A nanobody on a DUF1801 domain, one mutation at a time

The target is a bacterial DUF1801 domain-containing protein, and the binder is a nanobody, a single antibody domain that makes contact mainly through three loops, CDR1, CDR2 and CDR3. Every structure and every outcome here is computed, not measured: a model predicts each interface and scores it, and the changes in binding are read from those scores. Whether any of these designs really binds is unknown.

Target sequence: MVSVDEYLAGTSAPNREALERIRRVIKQSLPDAIEQMSYGIPGFKYQGKYLCGYAAFKNHLSFFPASNAIAELHDELAGYKLSKGTIQFTLDNQIPEPLLVKLLAVRRSEIESKK

Starting nanobody: QVQLQESGGGSVQAGGSLTLSCAASGYTDNIIQMGWFRQAPGKENEGVAAILAIGGPTTYADSVKGRFTISRDNAKDTVYLRMNSLKPEDTAIYYCASVDEDPEEFAFKIYWGQGTQVTVSS

The predicted pose of the binder on its target:
């Protein structure tokens, strides 16, 4: 199975830098989250549940913070192409750290409230 | 939505070689990885090989390591499975699959081809 480090090593240097930044923010924000690969994409689980994922594509990068996080923070995400579960971004319009932290907090609270 | 078309299946004697192709068409911008699964008569579906769309790492089932090679032509959105040193146990329907970004629900959706028969006789 491909590891997160192997995935990131296979990306272009600019994409790798952008994804490594997201990886660091997640580790700093939720140290208890477990890093893993799912379906070829790096991501994290928290308390046994999906927390988030991130990936590079041909023409964009994506952050996958689950649908409730996107819905709750929709107004702050106006500059990004969105779907229910995906925030698409580019190297010249990345997701700032404070917004990443907010997205993670919403998903974390959702996971904790379902217990 | 992506569409997958396999080709290259057929019959070959043990020790022989075949190369399968899988061309992805339609909406290919969200492909995460492509790969091959196989199903022999009376057996469960088995993952054979996979390659990430971003290029780089490949994975293989232990039963095919050293004999099969997956590769990708980035310009054509096509993956290949080169199968060498074929054995009767490799007889199966081989399915191309892609794992794609899912814009509606969760992060991923799997698309399947129709399958191509590979038969290896003694």
């Amino acid at each position: 199975m491909v590891s997160v480090d192997e995935y990131l090593a296979g990306t272009s240097a600019p994409n790798r830098e952008a994804l490594e930044r997201i990886r660091r923010v997640i580790k700093q924000s939720l140290p208890d989250a477990i890093e893993q690969m799912s379906y070829g994409i790096p991501g994290f689980k928290y308390q046994g549940k999906y927390l988030c994922g991130y990936a590079a594509f041909k023409n964009h990068l994506s952050f996958f913070p689950a649908s409730n996080a996107i819905a709750e923070l929709h107004d702050e995400l106006a500059g990004y192409k969105l779907s229910k579960g995906t925030i698409q971004f580019t190297l010249d319009n990345q997701i700032p750290e404070p917004l990443l932290v907010k997205l993670l907090a919403v998903r974390r609270s959702e996971i904790e409230s379902k217990k | 939505q992506v569409q997958l078309q396999e080709s290259g299946g057929g019959s070959v004697q043990a020790g022989g070689s075949l190369t399968l192709s899988c061309a992805a068409s339609g909406y290919t911008d969200n492909i995460i990885q492509m790969g091959w699964f196989r199903q022999a008569p009376g057996k469960e579906n088995e993952g054979v090989a996979a390659i990430l769309a971003i290029g780089g790492p490949t994975t293989y089932a232990d039963s095919v390591k050293g004999r099969f090679t997956i590769s990708r032509d980035n310009a054509k959105d096509t993956v290949y499975l080169r199968m060498n040193s074929l054995k009767p146990e490799d007889t199966a329907i081989y399915y191309c699959a892609s794992v794609d970004e899912d814009p509606e629900e969760f992060a991923f959706k799997i698309y399947w081809g129709q399958g191509t028969q590979v038969t290896v006789s003694s």

Residues are numbered straight along each chain, so the nanobody numbers do not follow an antibody scheme.

In the starting model, all three loops take part. In CDR1, the binder's Ile32 rests against the target's Gly40, Ile41 and Phe57, while the side chain of Gln33 hydrogen-bonds to the backbone of the target's Tyr39. CDR2 lies over the target's first residues and first helix: binder Leu52 and Ile54 both meet target Tyr7, Pro57 meets Val2 and Glu6, and Thr59 meets Met1. CDR3 covers the target's strands. There, binder Glu101 sits between Phe57 and Phe64 and hydrogen-bonds to His60, Ser62 and Gln88, while Phe108 covers Tyr39 and Ile41. At the edge, binder Thr28 and Asp77 both reach target Lys58.

This design is the first template. Each mutant below is compared with the current template, and replaces it only if it is predicted to bind better.

If you can, please tell me: with the A107Y variant, does the binder become less sticky toward the target? Ala107 is in CDR3 and has no lasting contact with the target.

Prediction: No, equally sticky. The template stays as it is. Tyr107 does find partners, lying against the target's Tyr50 and Phe64, but binder Leu52 lets go of Tyr7 and binder Pro57 of Glu6. Aromatic contacts gained in CDR3 are probably offset by those lost in CDR2.

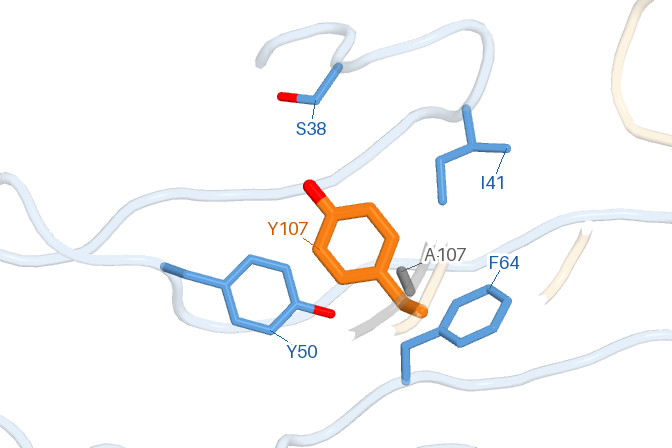
A107Y in close-up, with the old side chain in gray, the new one in orange and the target's Ser38, Ile41, Tyr50 and Phe64 in blue. Each close-up shows one of several predicted models, with close polar atoms joined by dashes; the text counts only contacts that most of the models share.

Does D29Y weaken binding? Asp29 is a CDR1 residue that grazes the target's Phe57, Lys58, Asn59 and His60.

Prediction: Yes, it does, and by a large margin. The mutation is dropped. The model does not settle on a placement for this mutant, so there are no new contacts to read. One plausible reason is charge: aspartate is negative and suits a neighborhood containing Lys58, whereas tyrosine is neutral and much bulkier.

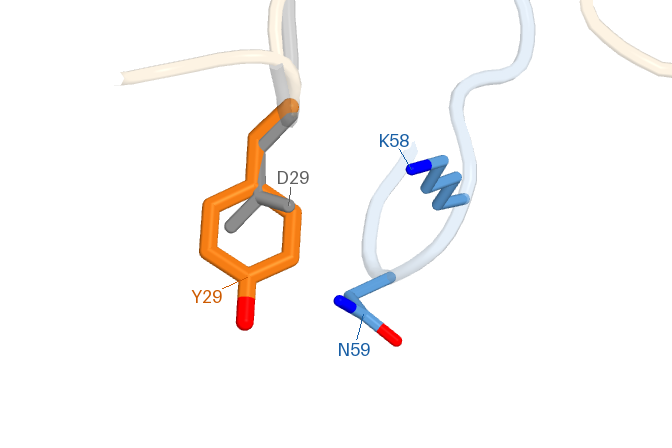
D29Y, laid onto the earlier design's pose, near the target's Lys58 and Asn59.

Thinking about F108Y for the binder. Worth it? Phe108, in CDR3, covers the target's Tyr39 and Ile41. The mutation keeps the aromatic ring and adds a hydroxyl group.

Prediction: Probably not; binding is predicted to fall. The template keeps Phe108. The modelled position of the mutant is too uncertain to list contacts. The added hydroxyl probably costs something where the ring is pressed against a greasy residue such as Ile41.

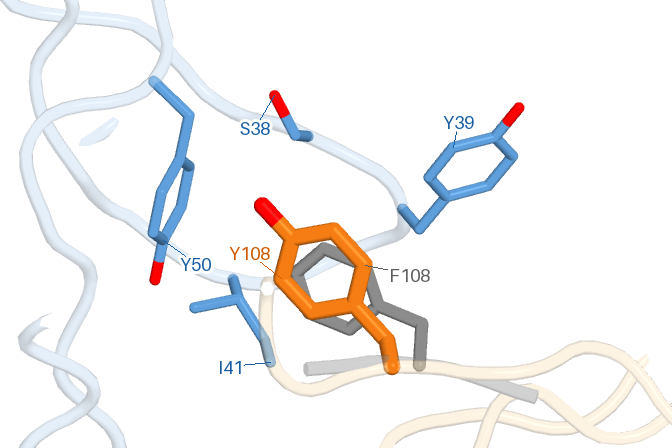
F108Y beside the target's Ser38, Tyr39, Ile41 and Tyr50.

Label the L52T+E101T variant as gain, loss, or neutral with respect to binding. Leu52, in CDR2, touches the target's Tyr7 and Gly40. Glu101, in CDR3, lies against Phe57 and Phe64 and hydrogen-bonds to His60, Ser62 and Gln88.

Prediction: Loss. Neither mutation is kept. No reliable pose emerges, and the pair cannot show which change matters more. Threonine is less greasy than leucine, and is shorter than glutamate and uncharged, so either swap could plausibly contribute.

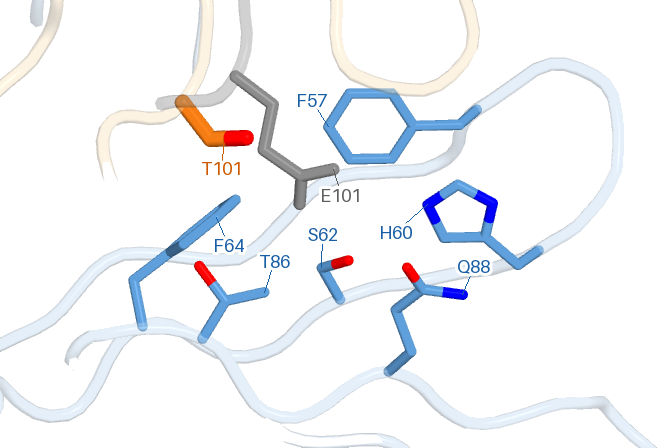
E101T among the target's Phe57, His60, Ser62, Phe64, Thr86 and Gln88.

Is the T59D variant worse at binding the target than the running best? Thr59, in CDR2, leans on the target's Met1.

Prediction: No, it is equivalent. The template is unchanged. Asp59 only grazes Met1, and binder Pro57 loses Glu6, while binder Ile54 picks up Gly10 and binder Glu101 picks up Thr86. The contact with Met1 seems to matter little, perhaps because the small losses and gains balance.

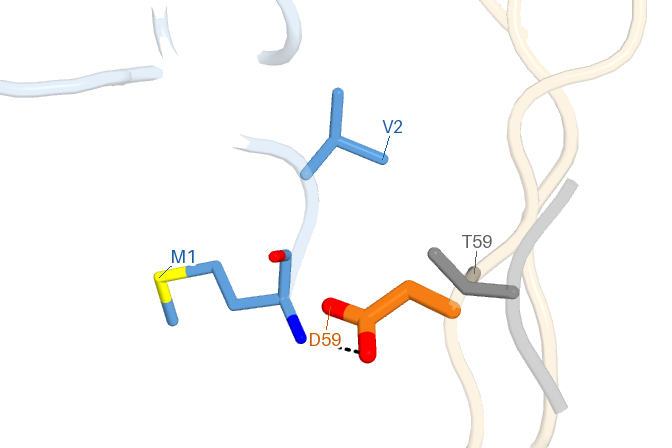
T59D near the target's Met1 and Val2.

Would the I110V variant hurt the binder's grip on the target? Ile110 sits late in CDR3, without a lasting contact of its own.

Prediction: No, binding should hold steady. The template carries on with Ile110. Val110 makes no lasting contact either, and the only listed loss is between binder Pro57 and target Glu6. Valine is just a slightly smaller version of the same greasy, branched side chain, so a small effect is unsurprising.

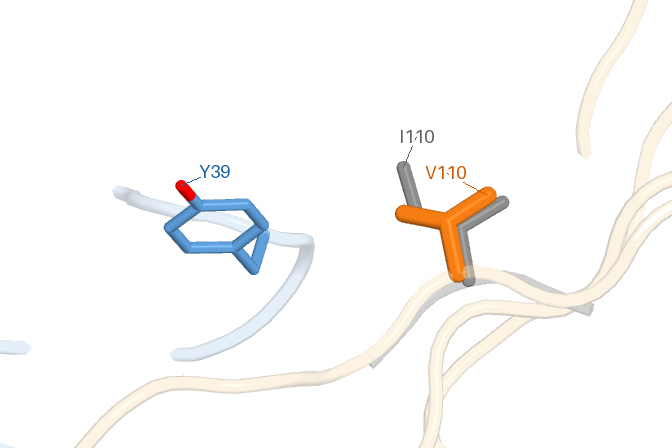
I110V beside the target's Tyr39.

If you can, please tell me: with the I32F+E101I variant, does the binder become less sticky toward the target? Ile32, in CDR1, rests on the target's Gly40, Ile41 and Phe57. Glu101 is the CDR3 residue with hydrogen bonds to His60, Ser62 and Gln88.

Prediction: Yes, much less sticky. Both mutations are discarded. The model offers no dependable placement, and the two effects cannot be separated. Isoleucine at 101 has no side-chain group that can hydrogen-bond, which likely leaves those polar target residues unsatisfied.

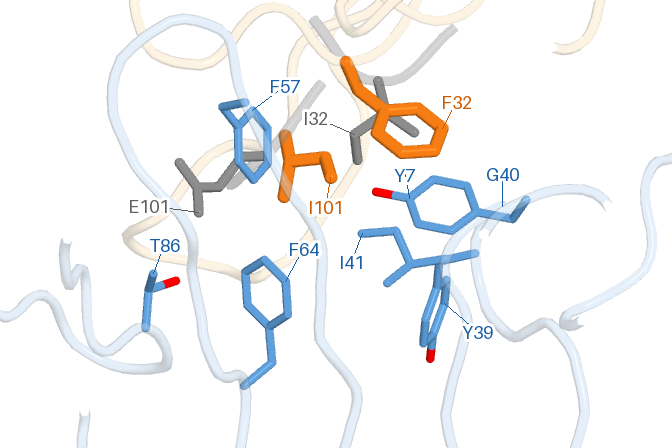
I32F and E101I with the target's Tyr7, Tyr39, Gly40, Ile41, Phe57, Phe64 and Thr86.

Does F108A weaken binding? This returns to the CDR3 phenylalanine that covers the target's Tyr39 and Ile41, now cutting it back to a single methyl group.

Prediction: Yes, it does, and severely. Phe108 remains in the template. The mutant's pose is not trustworthy enough to describe. The likely reason is size: alanine is too small to replace the greasy surface that phenylalanine offers to Tyr39 and Ile41.

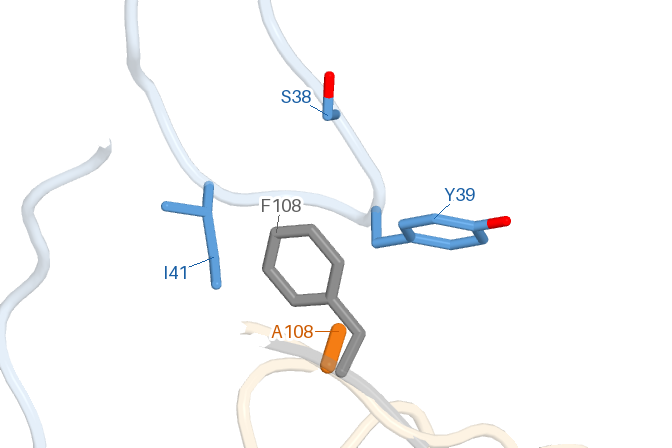
F108A beside the target's Ser38, Tyr39 and Ile41.

Thinking about T59I for the binder. Worth it? Thr59 is the CDR2 residue leaning on the target's Met1, and isoleucine is a larger, fully greasy replacement.

Prediction: Probably not; binding is predicted to fall a long way. Thr59 stays. With no settled pose, the contacts cannot explain the drop. It is a surprise on paper, since a greasy side chain might be expected to suit Met1.

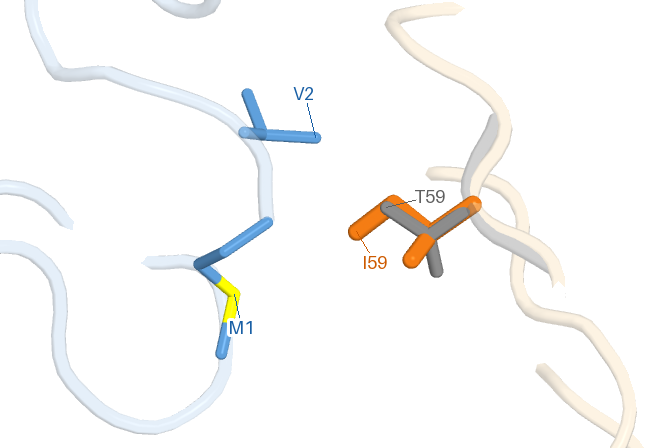
T59I, laid onto the earlier design's pose, near the target's Met1 and Val2.

Label the F108I variant as gain, loss, or neutral with respect to binding. Phe108 again covers the target's Tyr39 and Ile41; isoleucine is greasy but has no ring.

Prediction: Neutral. The template keeps its phenylalanine. Ile108 has no lasting contact in the model, binder Val99 loses Tyr39 and binder Pro57 loses Glu6, so the contacts alone would suggest something worse. Perhaps a sizeable greasy side chain is enough here, even without the ring.

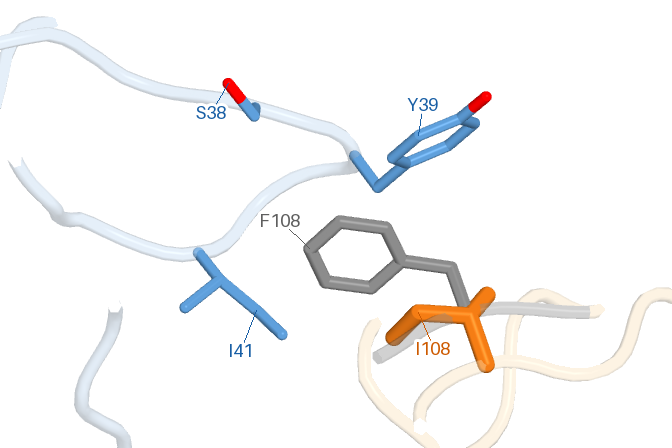
F108I beside the target's Ser38, Tyr39 and Ile41.

Is the P103L variant worse at binding the target than the running best? Pro103 is in CDR3, and its backbone hydrogen-bonds to the target's Ser83.

Prediction: No, it is equivalent. The mutation is not carried forward. Leu103 only brushes Ser83 and Gln88, and the backbone bond is gone, as is the contact between binder Pro57 and Glu6. Binder Glu101 gains Thr86, which may make up part of the difference.

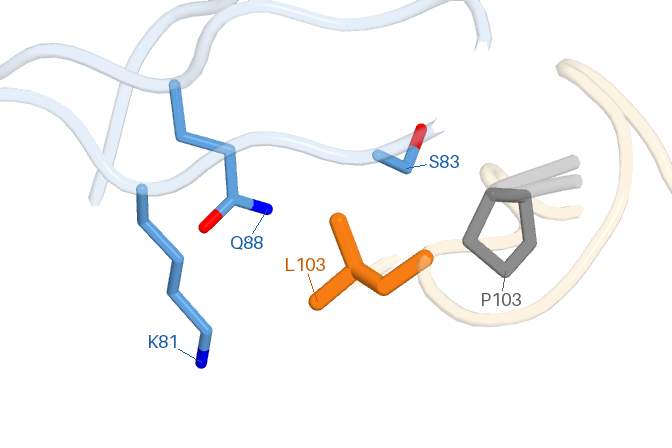
P103L near the target's Lys81, Ser83 and Gln88.

Would the L52V+P103K variant hurt the binder's grip on the target? Leu52, in CDR2, touches the target's Tyr7 and Gly40; Pro103, in CDR3, has its backbone bond to Ser83.

Prediction: No, binding should hold steady. Neither mutation enters the template. Val52 keeps Tyr7 but loses Gly40, and Lys103 merely skims Ser83 and Lys84. Elsewhere, binder Glu105 gains a salt bridge with target Lys84, while binder Asp77 loses its own with Lys58. One charge pair is probably traded for another.

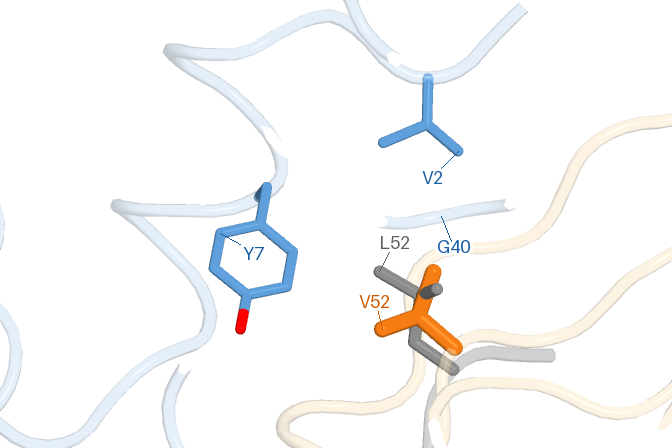
L52V beside the target's Val2, Tyr7 and Gly40.

If you can, please tell me: with the I32V+E104D variant, does the binder become less sticky toward the target? Ile32, in CDR1, fills the space by the target's Gly40, Ile41 and Phe57. Glu104, in CDR3, lightly touches Lys84.

Prediction: Yes, less sticky. The template holds. No clear pose is found, and either mutation could be responsible. Both shorten a side chain while keeping its character, so lost reach is a reasonable guess.

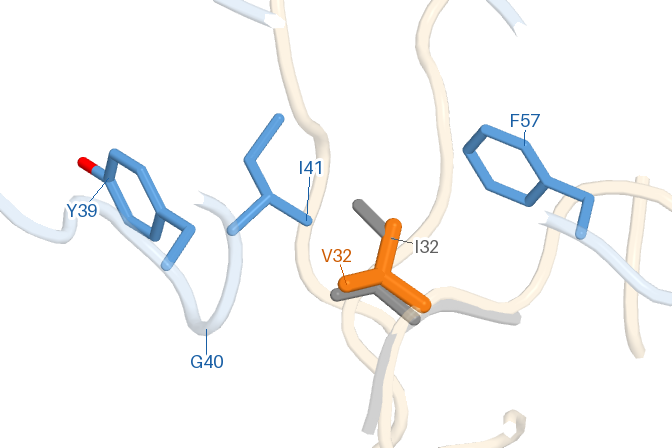
I32V beside the target's Tyr39, Gly40, Ile41 and Phe57.

Does D29T+A107S weaken binding? Asp29, in CDR1, grazes the target's Phe57, Lys58, Asn59 and His60; Ala107, in CDR3, has no lasting contact.

Prediction: Yes, it does, by a wide margin. Both mutations are set aside. The pose is unreliable, so contacts give no direct answer. Like D29Y, this mutant removes the negative charge near Lys58, which may be the common thread, though A107S is never tested alone.

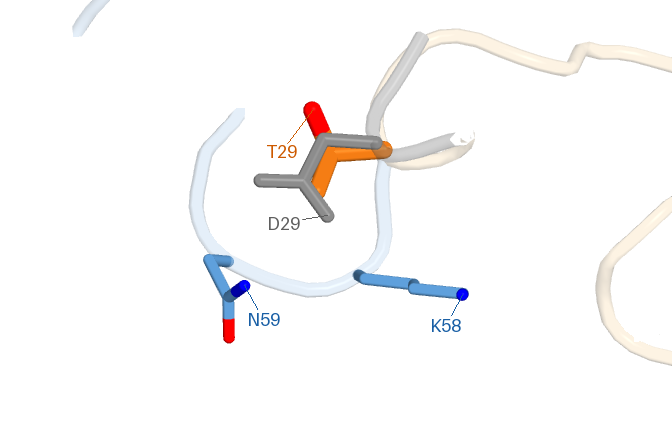
D29T, laid onto the earlier design's pose, near the target's Lys58 and Asn59.

Thinking about G55Q for the binder. Worth it? Gly55, in CDR2, has no side chain and just reaches the target's Gly10.

Prediction: Probably, yes. A large gain in binding is predicted, and G55Q becomes part of the template. Gln55 hydrogen-bonds to the target's Tyr7 and lies against Tyr7, Gly10 and Thr11. Binder Ile54 moves from Tyr7 to Phe57, and binder Glu101 gains Thr86, while binder Pro57 loses Glu6. The likely reason is that glutamine brings both length and polarity to a spot where glycine offered neither.

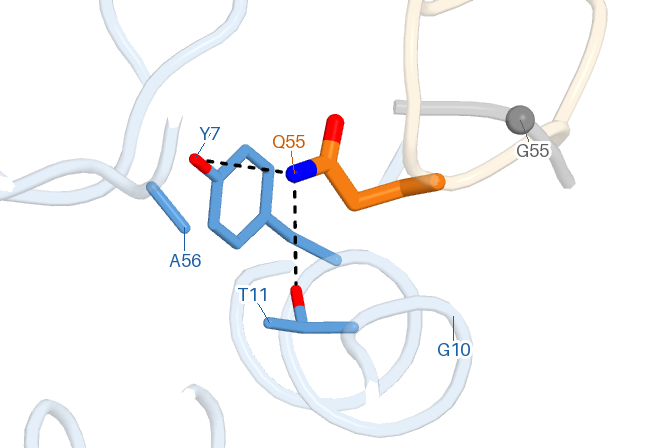
G55Q beside the target's Tyr7, Gly10, Thr11 and Ala56.

Label the P57I+E104G variant as gain, loss, or neutral with respect to binding. In the new template, Pro57 of CDR2 rests on the target's Val2, and Glu104 of CDR3 lightly touches Ser83 and Lys84.

Prediction: Gain. Both mutations join the template. Ile57 holds Val2 and also meets Glu6, while Gly104 stays in light contact with Ser83, Lys84 and Gly85. Binder Thr59 loses Met1. Isoleucine's greasy surface probably suits Val2, but the pair leaves the credit undivided.

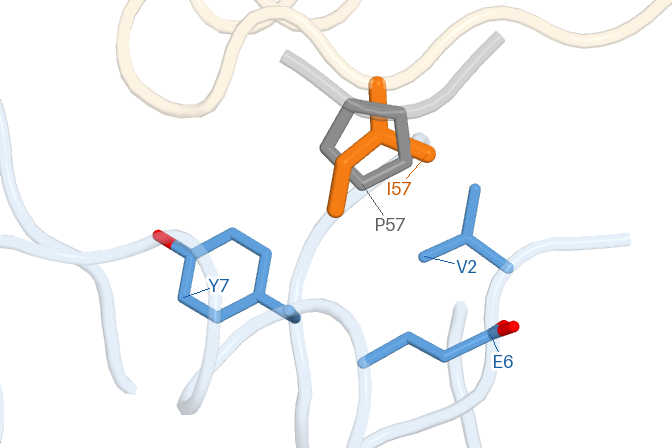
P57I beside the target's Val2, Glu6 and Tyr7.

Is the E105P variant worse at binding the target than the running best? Glu105, in CDR3, lies against the target's Lys84 and forms a salt bridge with it.

Prediction: No, it is better. E105P is carried forward, even though the salt bridge disappears. Pro105 only skims Ser67, Lys84 and Gly85, but the backbone of neighboring Gly104 now hydrogen-bonds to Ser83, binder Thr59 regains Met1 and binder Ile110 reaches Tyr39. Proline is a stiff residue, and may help hold the loop in a useful shape.

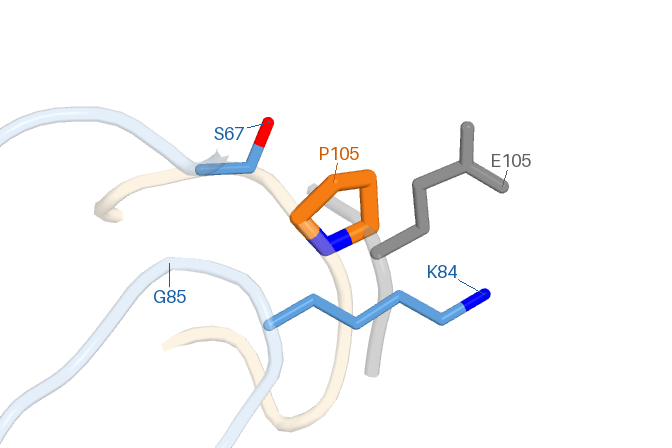
E105P near the target's Ser67, Lys84 and Gly85.

Would the I31Y+G104L variant hurt the binder's grip on the target? Ile31, in CDR1, lightly touches the target's Phe57. Gly104, in CDR3, uses its backbone to hydrogen-bond to Ser83 and to the backbone of Gly85.

Prediction: Yes, it would weaken binding greatly. The template is kept. Tyr31 touches Phe57 as lightly as before, whereas Leu104 only grazes Lys84 and both backbone bonds are gone. Binder Gln55 also loses its bond to Tyr7, and binder Ile57 loses Glu6. Leucine's bulk may keep the loop from coming as close, though the pair does not prove it.

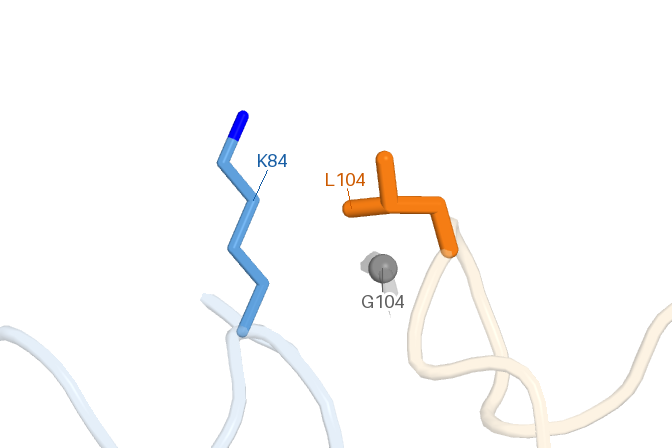
G104L near the target's Lys84.

If you can, please tell me: with the P105T+F108Y variant, does the binder become less sticky toward the target? Pro105 skims the target's Ser67, Lys84 and Gly85, and Phe108 covers Tyr39 and Ile41, both from CDR3.

Prediction: Yes, less sticky. Neither mutation is adopted. Thr105 and Tyr108 touch the same target residues as their predecessors, and the backbone bond to Ser83 merely passes from binder residue 104 to 103. The contacts therefore do not explain the fall. F108Y is also predicted to weaken binding alone, so it may contribute here.

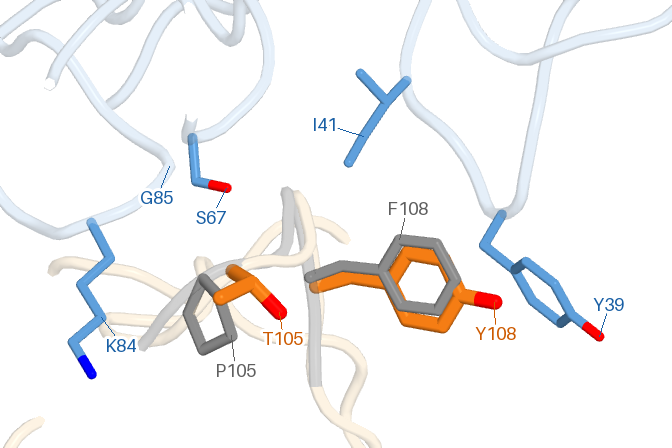
P105T and F108Y with the target's Tyr39, Ile41, Ser67, Lys84 and Gly85.

That was the last mutant, so the best design is the template carrying G55Q+P57I+E104G+E105P. It is predicted to bind far better than the starting nanobody.

Final nanobody: QVQLQESGGGSVQAGGSLTLSCAASGYTDNIIQMGWFRQAPGKENEGVAAILAIQGITTYADSVKGRFTISRDNAKDTVYLRMNSLKPEDTAIYYCASVDEDPGPFAFKIYWGQGTQVTVSS

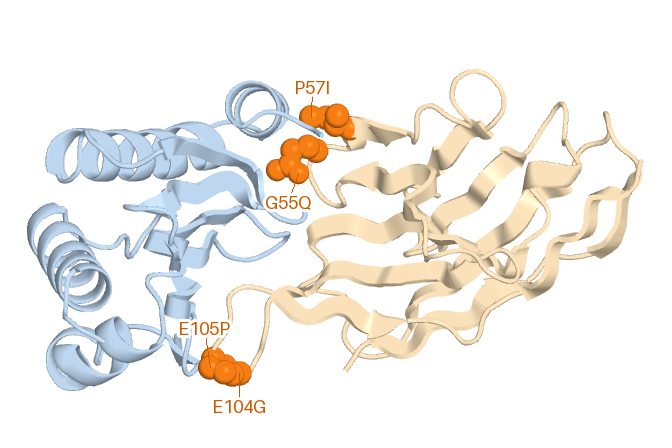
The whole final complex, with the target in pale blue, the binder in pale orange and the side chains that differ from the start as orange spheres.

What does this target want from a binder? In CDR2, the predictions favor a side chain at position 55 that is long enough to reach Tyr7 and can hydrogen-bond to it; glutamine is the clearest single gain. A greasy residue at 57 suits Val2, though isoleucine was tested only alongside E104G. At 59, threonine and aspartate are predicted to be equivalent, but isoleucine is best avoided.

In CDR3, position 108 wants a large greasy side chain against Tyr39 and Ile41: phenylalanine and isoleucine score alike, tyrosine scores worse and alanine much worse. Glutamate at 101 has the richest set of contacts, and both mutants that replace it are predicted to lose binding, though each carried a second mutation. Glycine at 104 and proline at 105 appear in the best design, where the backbone at 104 bonds to Ser83 and Gly85. A bulky residue at 104 looks risky, with the same caveat about paired mutations.

In CDR1, the predictions favor keeping aspartate at 29, near Lys58, and isoleucine at 32, although position 32 was never changed alone. Gln33, with its bond to the backbone of Tyr39, was not varied, so it is sensible to leave it. Positions 103 and 110 look more forgiving, as does 107 toward tyrosine. More broadly, a new contact is no guarantee of a gain, as A107Y shows, and losing a salt bridge is not always a loss, as E105P shows.